Substitutions in a minibinder against a bacterial thiol peroxidase

Target, bacterial thiol peroxidase: MAEERKGAVTMRGNPMTLVGPELKPGQKAPGFTIVGKGLQPAGLDQFKGKVKVITTVPSLDTPVCDAETRRFNEEASKLPGDVQILSISMDLPFAQARWCGAAGVDKVTTLSDYRGAEFGQKYGALIKELHLLARAVFVVDKNDNVTYVEYVKEVAEHPNYEAALGAARKAAAA

Starting binder, 64 residues: GNNMSREEMIERIYDWLDENQAFTMTIEDLEEEQKDLFENSDYDYKEARDIAIEAKREWAIKFI

Here is the predicted structure of the unmutated complex.
Amino acid sequence: MAEERKGAVTMRGNPMTLVGPELKPGQKAPGFTIVGKGLQPAGLDQFKGKVKVITTVPSLDTPVCDAETRRFNEEASKLPGDVQILSISMDLPFAQARWCGAAGVDKVTTLSDYRGAEFGQKYGALIKELHLLARAVFVVDKNDNVTYVEYVKEVAEHPNYEAALGAARKAAAA
Amino acid sequence: GNNMSREEMIERIYDWLDENQAFTMTIEDLEEEQKDLFENSDYDYKEARDIAIEAKREWAIKFI
Repeated sequence: MAEERKGAVTMRGNPMTLVGPELKPGQKAPGFTIVGKGLQPAGLDQFKGKVKVITTVPSLDTPVCDAETRRFNEEASKLPGDVQILSISMDLPFAQARWCGAAGVDKVTTLSDYRGAEFGQKYGALIKELHLLARAVFVVDKNDNVTYVEYVKEVAEHPNYEAALGAARKAAAA
Repeated sequence: GNNMSREEMIERIYDWLDENQAFTMTIEDLEEEQKDLFENSDYDYKEARDIAIEAKREWAIKFI
């Protein structure tokens, strides 16, 4: 039975339950197999040798998620070349691709957790009440160890971009 | 059975969620709340859960 963390985040001030463990810096990043471009399976192995900035959002079609992903896409061009930014949501891969095309986002890689919320459950980001992912950021180093974790307390608010990007640069320099 | 379309069921559940501002209601609780609607339909339990999830997502997304 998956752990349930009642009141771990809010949506417009309403308490929400996150399903799965709360990840901590220093632990090994859980492995996953979710859906990438062209309906191909995607997991950490595709990004071997890179620092992974893993962002989760409820849906790319909402204003804060849209703004967040555009911000990370802009920042990606300023990061070392061995940093990969991922955006994970319950959106279907087709919807993610359409969104990326319309937004001009080509430096952030989208992955879809739509089939069973495997990522959400393993990373403790699945909102039980919505069956959508909370807003979170994880930085995973080149050895697949977690070095930064943020579960954004209010889902409608932005993550700490400076802290996340700083953690990514630190991991890349190590 | 009942000939209400999937879309019509989603719309009715959406309207109920909106009227009641049911932010914290789990999918399981929503299924129970709407049991009469699903019992009068041709959808099995798995399909009913998927319909409830879709309605909750469509309703909640406007607040994010």

The site combined a strand region of the target, Met11 to Pro15, with loops carrying Pro58, Ser59, Thr62 and Lys128 to Leu132. The binder met it with loop residues Phe23, Thr24 and Thr26, one face of helix 3, and the terminal Ile64. All structures and outcomes here were computed, and none was measured. Each trial was compared with the parent, the best design up to that point.

Trial 1 made Phe23Pro and Ile64Ser. Predicted affinity fell sharply. Phe23 had rested against target Met11 and Asn14, and Ile64 against Met11, Pro58 and Thr62. The variant had no reliable pose, plausibly because both substitutions removed hydrophobic surface around Met11.

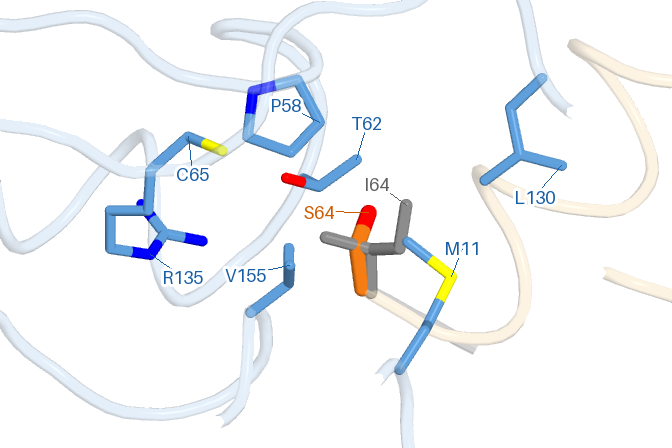
Ile64Ser near target Met11, Pro58 and Thr62, with the old side chain gray, the new one orange and target residues blue. Each close-up shows one of several predicted models, with close polar atoms joined by dashes; only those that persist from model to model count as bonds in the text.

Trial 2 introduced Arg57Leu and Ile64Met, and the result was a steep decline in modelled binding. Arg57, in helix 3, had hydrogen-bonded to target His131, including its backbone, and lain against His131 and Leu132. Leucine cannot make those bonds, but with no dependable complex its effect could not be separated from that of the flexible methionine.

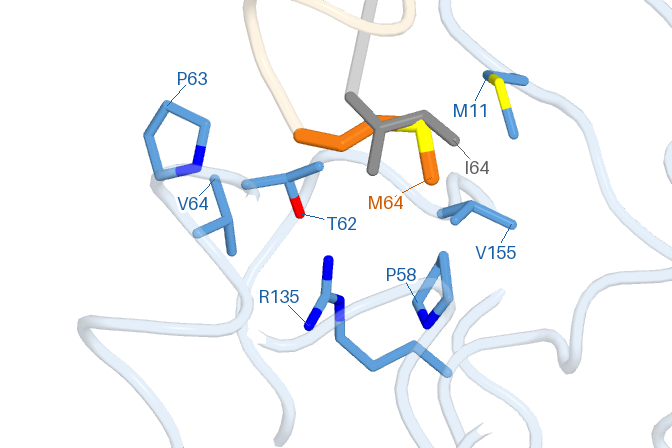
Ile64Met near target Met11, Pro58 and Thr62.

In trial 3, after Thr24Arg and Ile64Arg, computed affinity was much lower. Thr24 had touched target Pro15, so both arginines put long, charged chains at largely nonpolar contacts. That may explain why no convincing pose emerged.

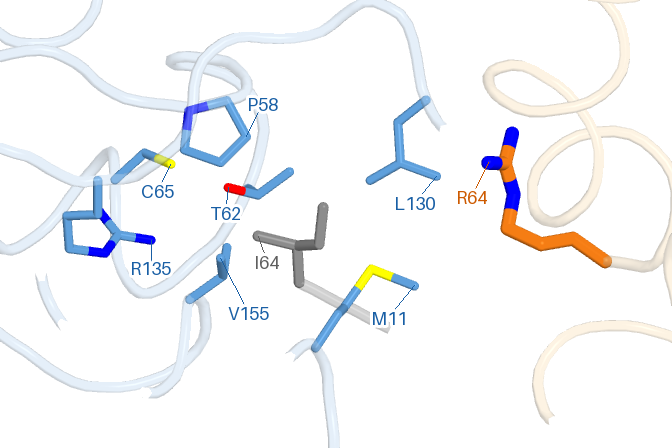
Ile64Arg, overlaid on the parent's pose, near target Met11, Pro58 and Thr62.

The binder of trial 4, with Thr24Ile and Ile64Val, was expected to bind far less avidly than the parent. Its placement was uncertain. Position 24 lost a hydroxyl beside target Pro15 and position 64 lost one carbon near Met11, modest changes whose large effect the contacts did not explain.

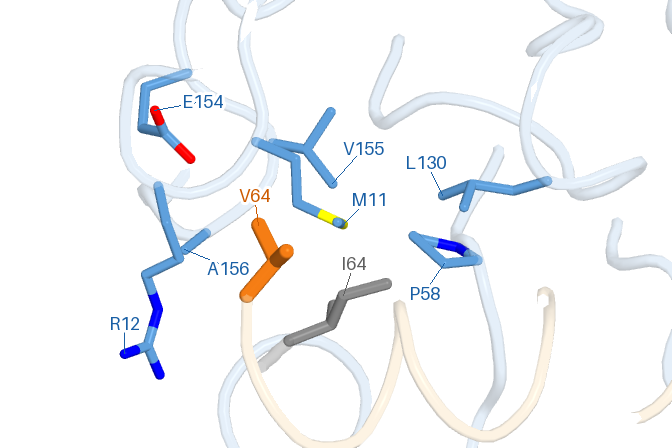
Ile64Val, overlaid on the parent's pose, near target Met11, Pro58 and Val155.

Between the parent and the trial 5 variant, Arg57Asn with Ile61Thr, the better predicted binder was the parent by a wide margin. No trustworthy pose remained. Asparagine may have been too short to reach target His131, while threonine offered less nonpolar surface where Ile61, in helix 3, had covered Ser59 and Thr62.

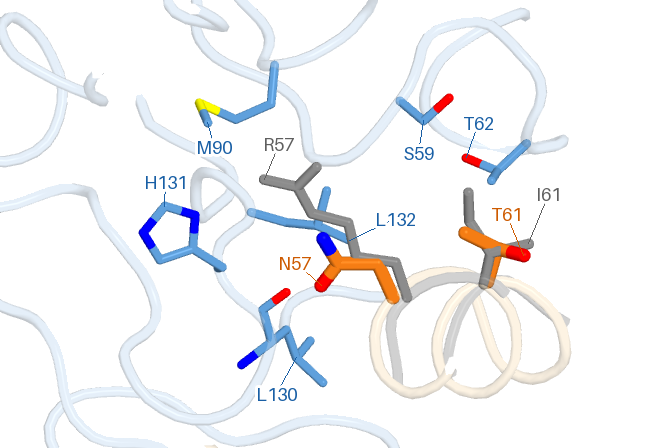
Arg57Asn and Ile61Thr, overlaid on the parent's pose, near target Ser59, Thr62, His131 and Leu132.

Trial 6 paired Phe23Ser with Ile64Gln, and predicted affinity dropped heavily. The model could not place the binder with confidence. Both residues flanking target Met11 had become polar, probably a poor match for its hydrophobic side chain.

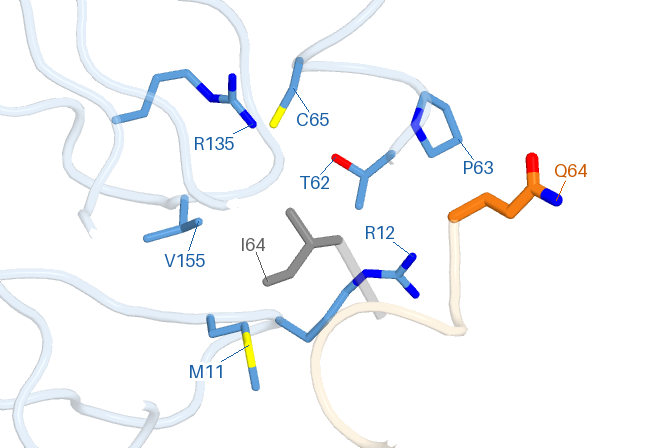
Ile64Gln, overlaid on the parent's pose, near target Met11, Arg12 and Thr62.

Trial 7 brought in Ile13Val and Ile64Leu, which improved modelled binding. Leu64 kept the contacts with target Met11, Pro58 and Thr62 and added Val155, while binder Ala60 gained Met11. Leucine branches farther from the backbone than isoleucine and may have fitted this patch better. Position 13, in helix 1, made no lasting target contact before or after, though an indirect contribution remained possible. This variant became the parent.

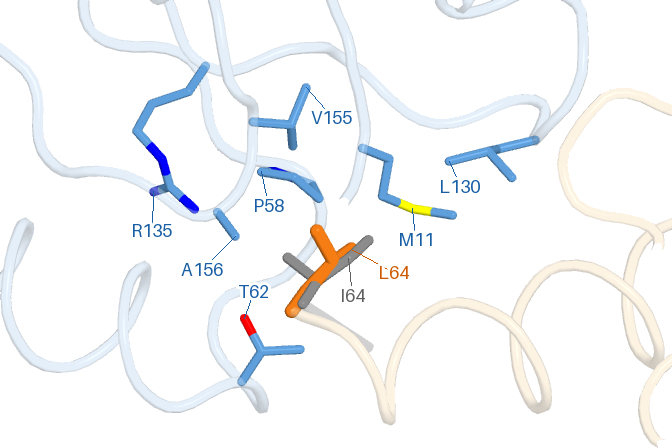
Ile64Leu near target Met11, Pro58, Thr62 and Val155.

After Phe23Ile and Arg57Gln in trial 8, computed affinity was far lower. The pair removed the aromatic ring beside target Met11 and Asn14 and the positive charge beside His131. Without a credible pose, the contacts could not show why this parent failed to accommodate it.

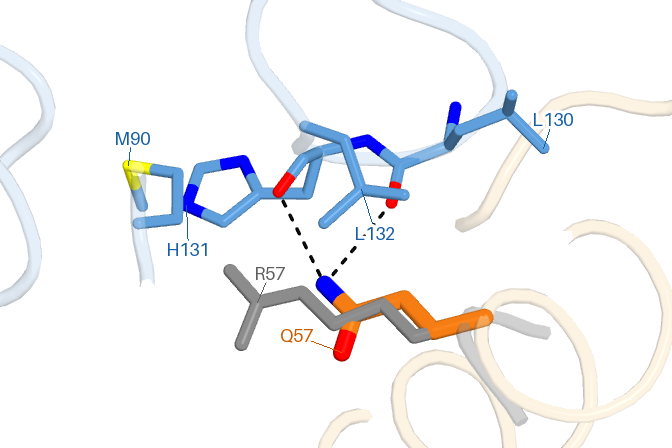
Arg57Gln near target Met90, His131 and Leu132.

With Thr24Glu and Arg57Gln, the trial 9 binder was expected to hold the target much less avidly than the parent. It gained an acid near target Pro15 and a shorter, neutral chain near His131, and had no reliable pose. Sharing Arg57Gln with trial 8 suggested that this parent depended on the arginine, although neither trial isolated it.

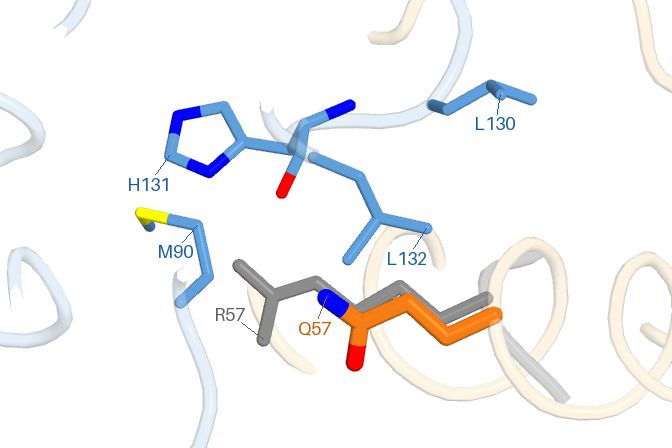
Arg57Gln, overlaid on the parent's pose, near target Met90, His131 and Leu132.

Trial 10 tested Ala60Ser and Leu64Glu, and of the two designs the parent was by far the better predicted binder. Ala60, in helix 3, had nestled against target Met11 and Leu130, and Leu64 against the patch running from Met11 to Val155. Burying a hydroxyl and a carboxylate there would probably be costly, and no firm pose was found.

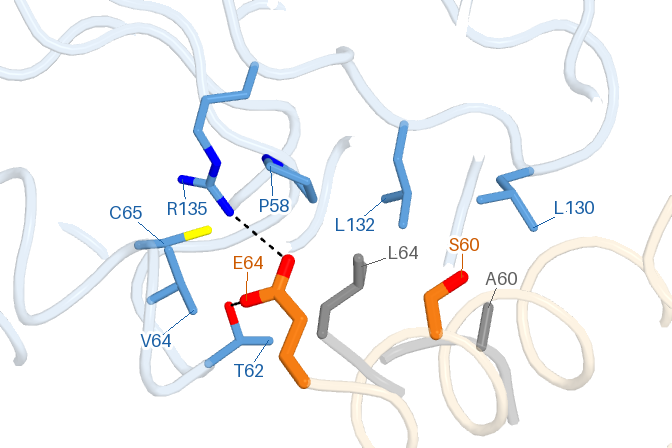
Leu64Glu and Ala60Ser near target Pro58, Thr62 and Leu130.

Predicted affinity for the trial 11 variant, Phe23Leu with Ile53Phe, went down sharply. Its position on the target was unresolved. Ile53, in helix 3, had leaned on target His131, where a rigid ring may have been too bulky, but the smaller side chain beside Met11 and Asn14 could also have contributed.

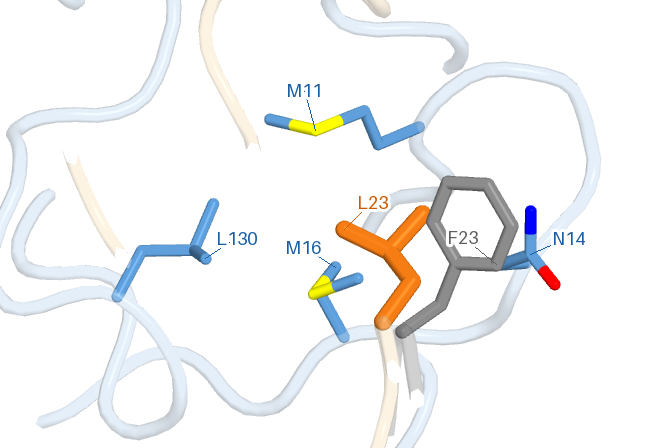
Phe23Leu near target Met11, Asn14 and Met16.

Trial 12 introduced Thr24Glu and Phe63Leu, giving an improvement in modelled binding. Glu24 touched target Pro15 as threonine had. Leu63, at the end of helix 3, kept phenylalanine's packing and backbone hydrogen bond with target Arg12 and added Met11. Binder Ile61 also gained Leu132, and Leu64 gained Ala156. The smaller leucine may have let the helix end settle closer, though neither substitution was tested alone. Both were carried into the new parent.

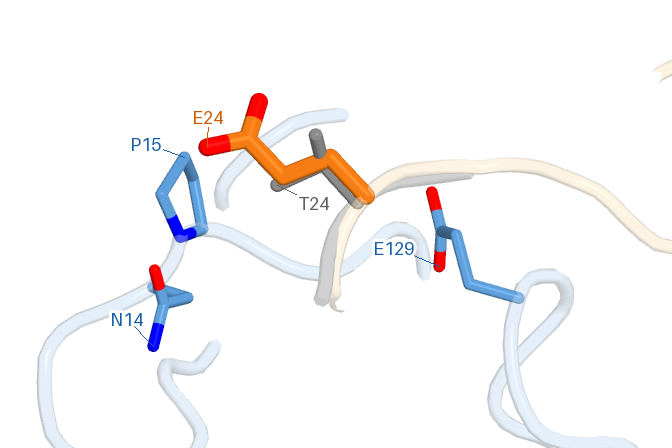
Thr24Glu near target Asn14, Pro15 and Glu129.

After Leu63Glu and Leu64Thr in trial 13, computed affinity was much lower, with no dependable pose. Glutamate might have seemed a partner for target Arg12, but the hydrogen bond there used the backbone and needed no charge. Losing both leucines probably left Met11 and its neighbors poorly covered.

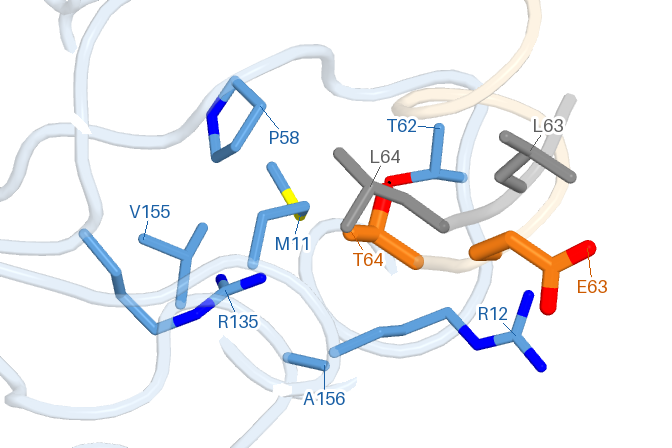
Leu64Thr and Leu63Glu near target Met11, Arg12, Pro58 and Val155.

The trial 14 binder, with Phe23Leu and Arg57Met, was expected to bind about as avidly as the parent. In the parent, Phe23 by now also touched target Arg12, and Arg57 touched Met90. Leu23 kept Met11 and Asn14 and exchanged Arg12 for Met16. Met57 still lay against His131 and Leu132 but lost Met90 and the hydrogen bond to the His131 backbone. Binder Ile61 also lost Thr62, and Leu64 lost Val155 and Ala156. The contacts did not explain why these losses cost so little. The parent was retained.

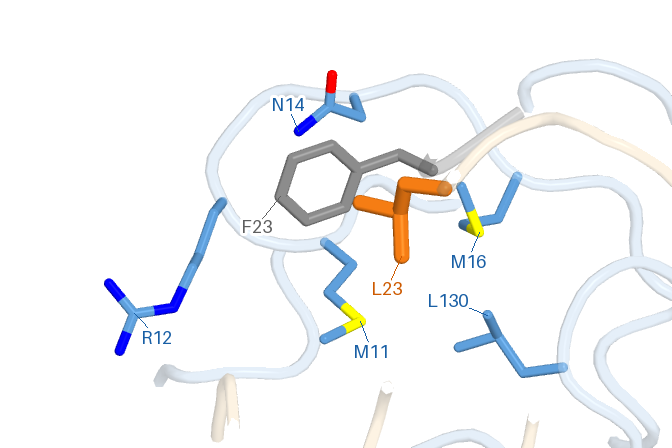
Phe23Leu near target Met11, Arg12, Asn14 and Met16.

Trial 15 returned to Phe23Ile and Arg57Gln, and this time the variant was much the better predicted binder. Ile23 held target Met11 and Asn14 but released Arg12. Gln57 gave up Met90 yet kept the packing against His131 and Leu132 and the bond to the His131 backbone, which a neutral amide can supply. Binder Glu24 gained Asn14, and Leu64 formed a backbone hydrogen bond with Arg12. The parent differed from that of trial 8 only by Thr24Glu and Phe63Leu, so one or both evidently changed how the pair was accommodated. This variant became the parent.

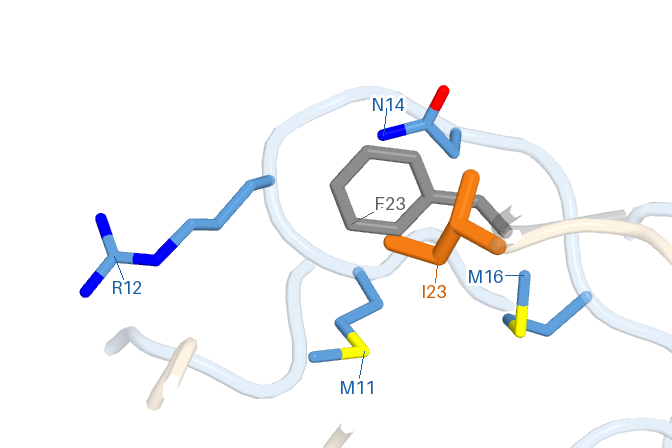
Phe23Ile near target Met11, Arg12, Asn14 and Met16.

In trial 16, with Thr26Gln and Gln57Glu, predicted affinity fell steeply and the pose became unreliable. Thr26 had sat against target Lys128, where a longer chain may have fitted poorly. Glutamate has glutamine's shape but cannot donate a hydrogen bond when charged, which may have broken the link to the His131 backbone.

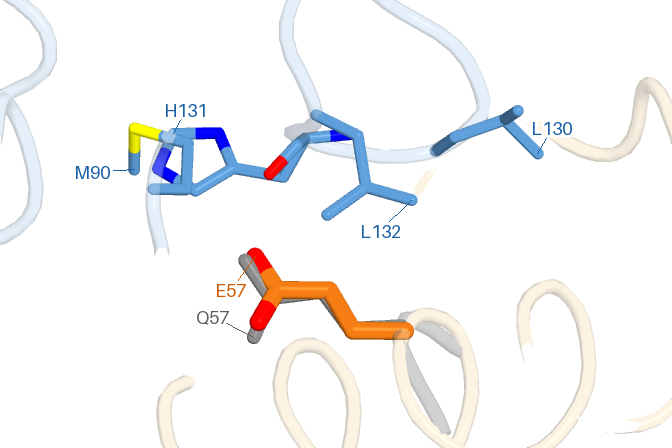
Gln57Glu, overlaid on the parent's pose, near target Met90, His131 and Leu132.

The best design was that of trial 15, carrying Ile13Val, Phe23Ile, Thr24Glu, Arg57Gln, Phe63Leu and Ile64Leu. It had a confidently modelled interface and was predicted to bind far better than the start.

Final binder: GNNMSREEMIERVYDWLDENQAIEMTIEDLEEEQKDLFENSDYDYKEARDIAIEAKQEWAIKLL

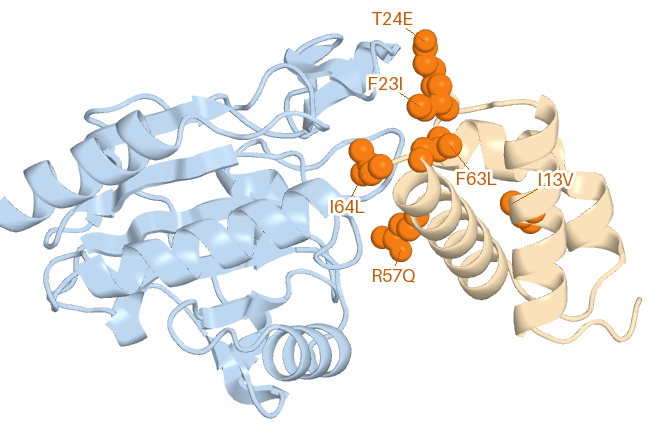
The final complex, with the target pale blue, the binder pale orange and side chains that differ from the start as orange spheres.

The predictions favored aliphatic side chains around target Met11: isoleucine at binder position 23 and leucine at 63 and 64, with the last also covering Pro58, Thr62 and Val155, and the backbones of both leucines bonding to Arg12. At 57 they favored a long side chain against His131 and Leu132, preferably one able to bond to the His131 backbone. Glutamine served there, with Ile23, only once Glu24 and Leu63 were present.

The favored design placed Glu24 over target Asn14 and Pro15, and kept Thr26 at Lys128, Ile53 at His131, Lys56 bonded to the Glu129 backbone, Ala60 at Leu130, and Ile61 across Ser59, Thr62 and Leu132. The predictions disfavored variants with polar or charged residues at 23, 60, 61, 63 or 64, a ring at 53, or asparagine or glutamate at 57. All of these were tested in pairs, and one pair reversed its outcome on a later parent, so each preference may depend on the surrounding sequence.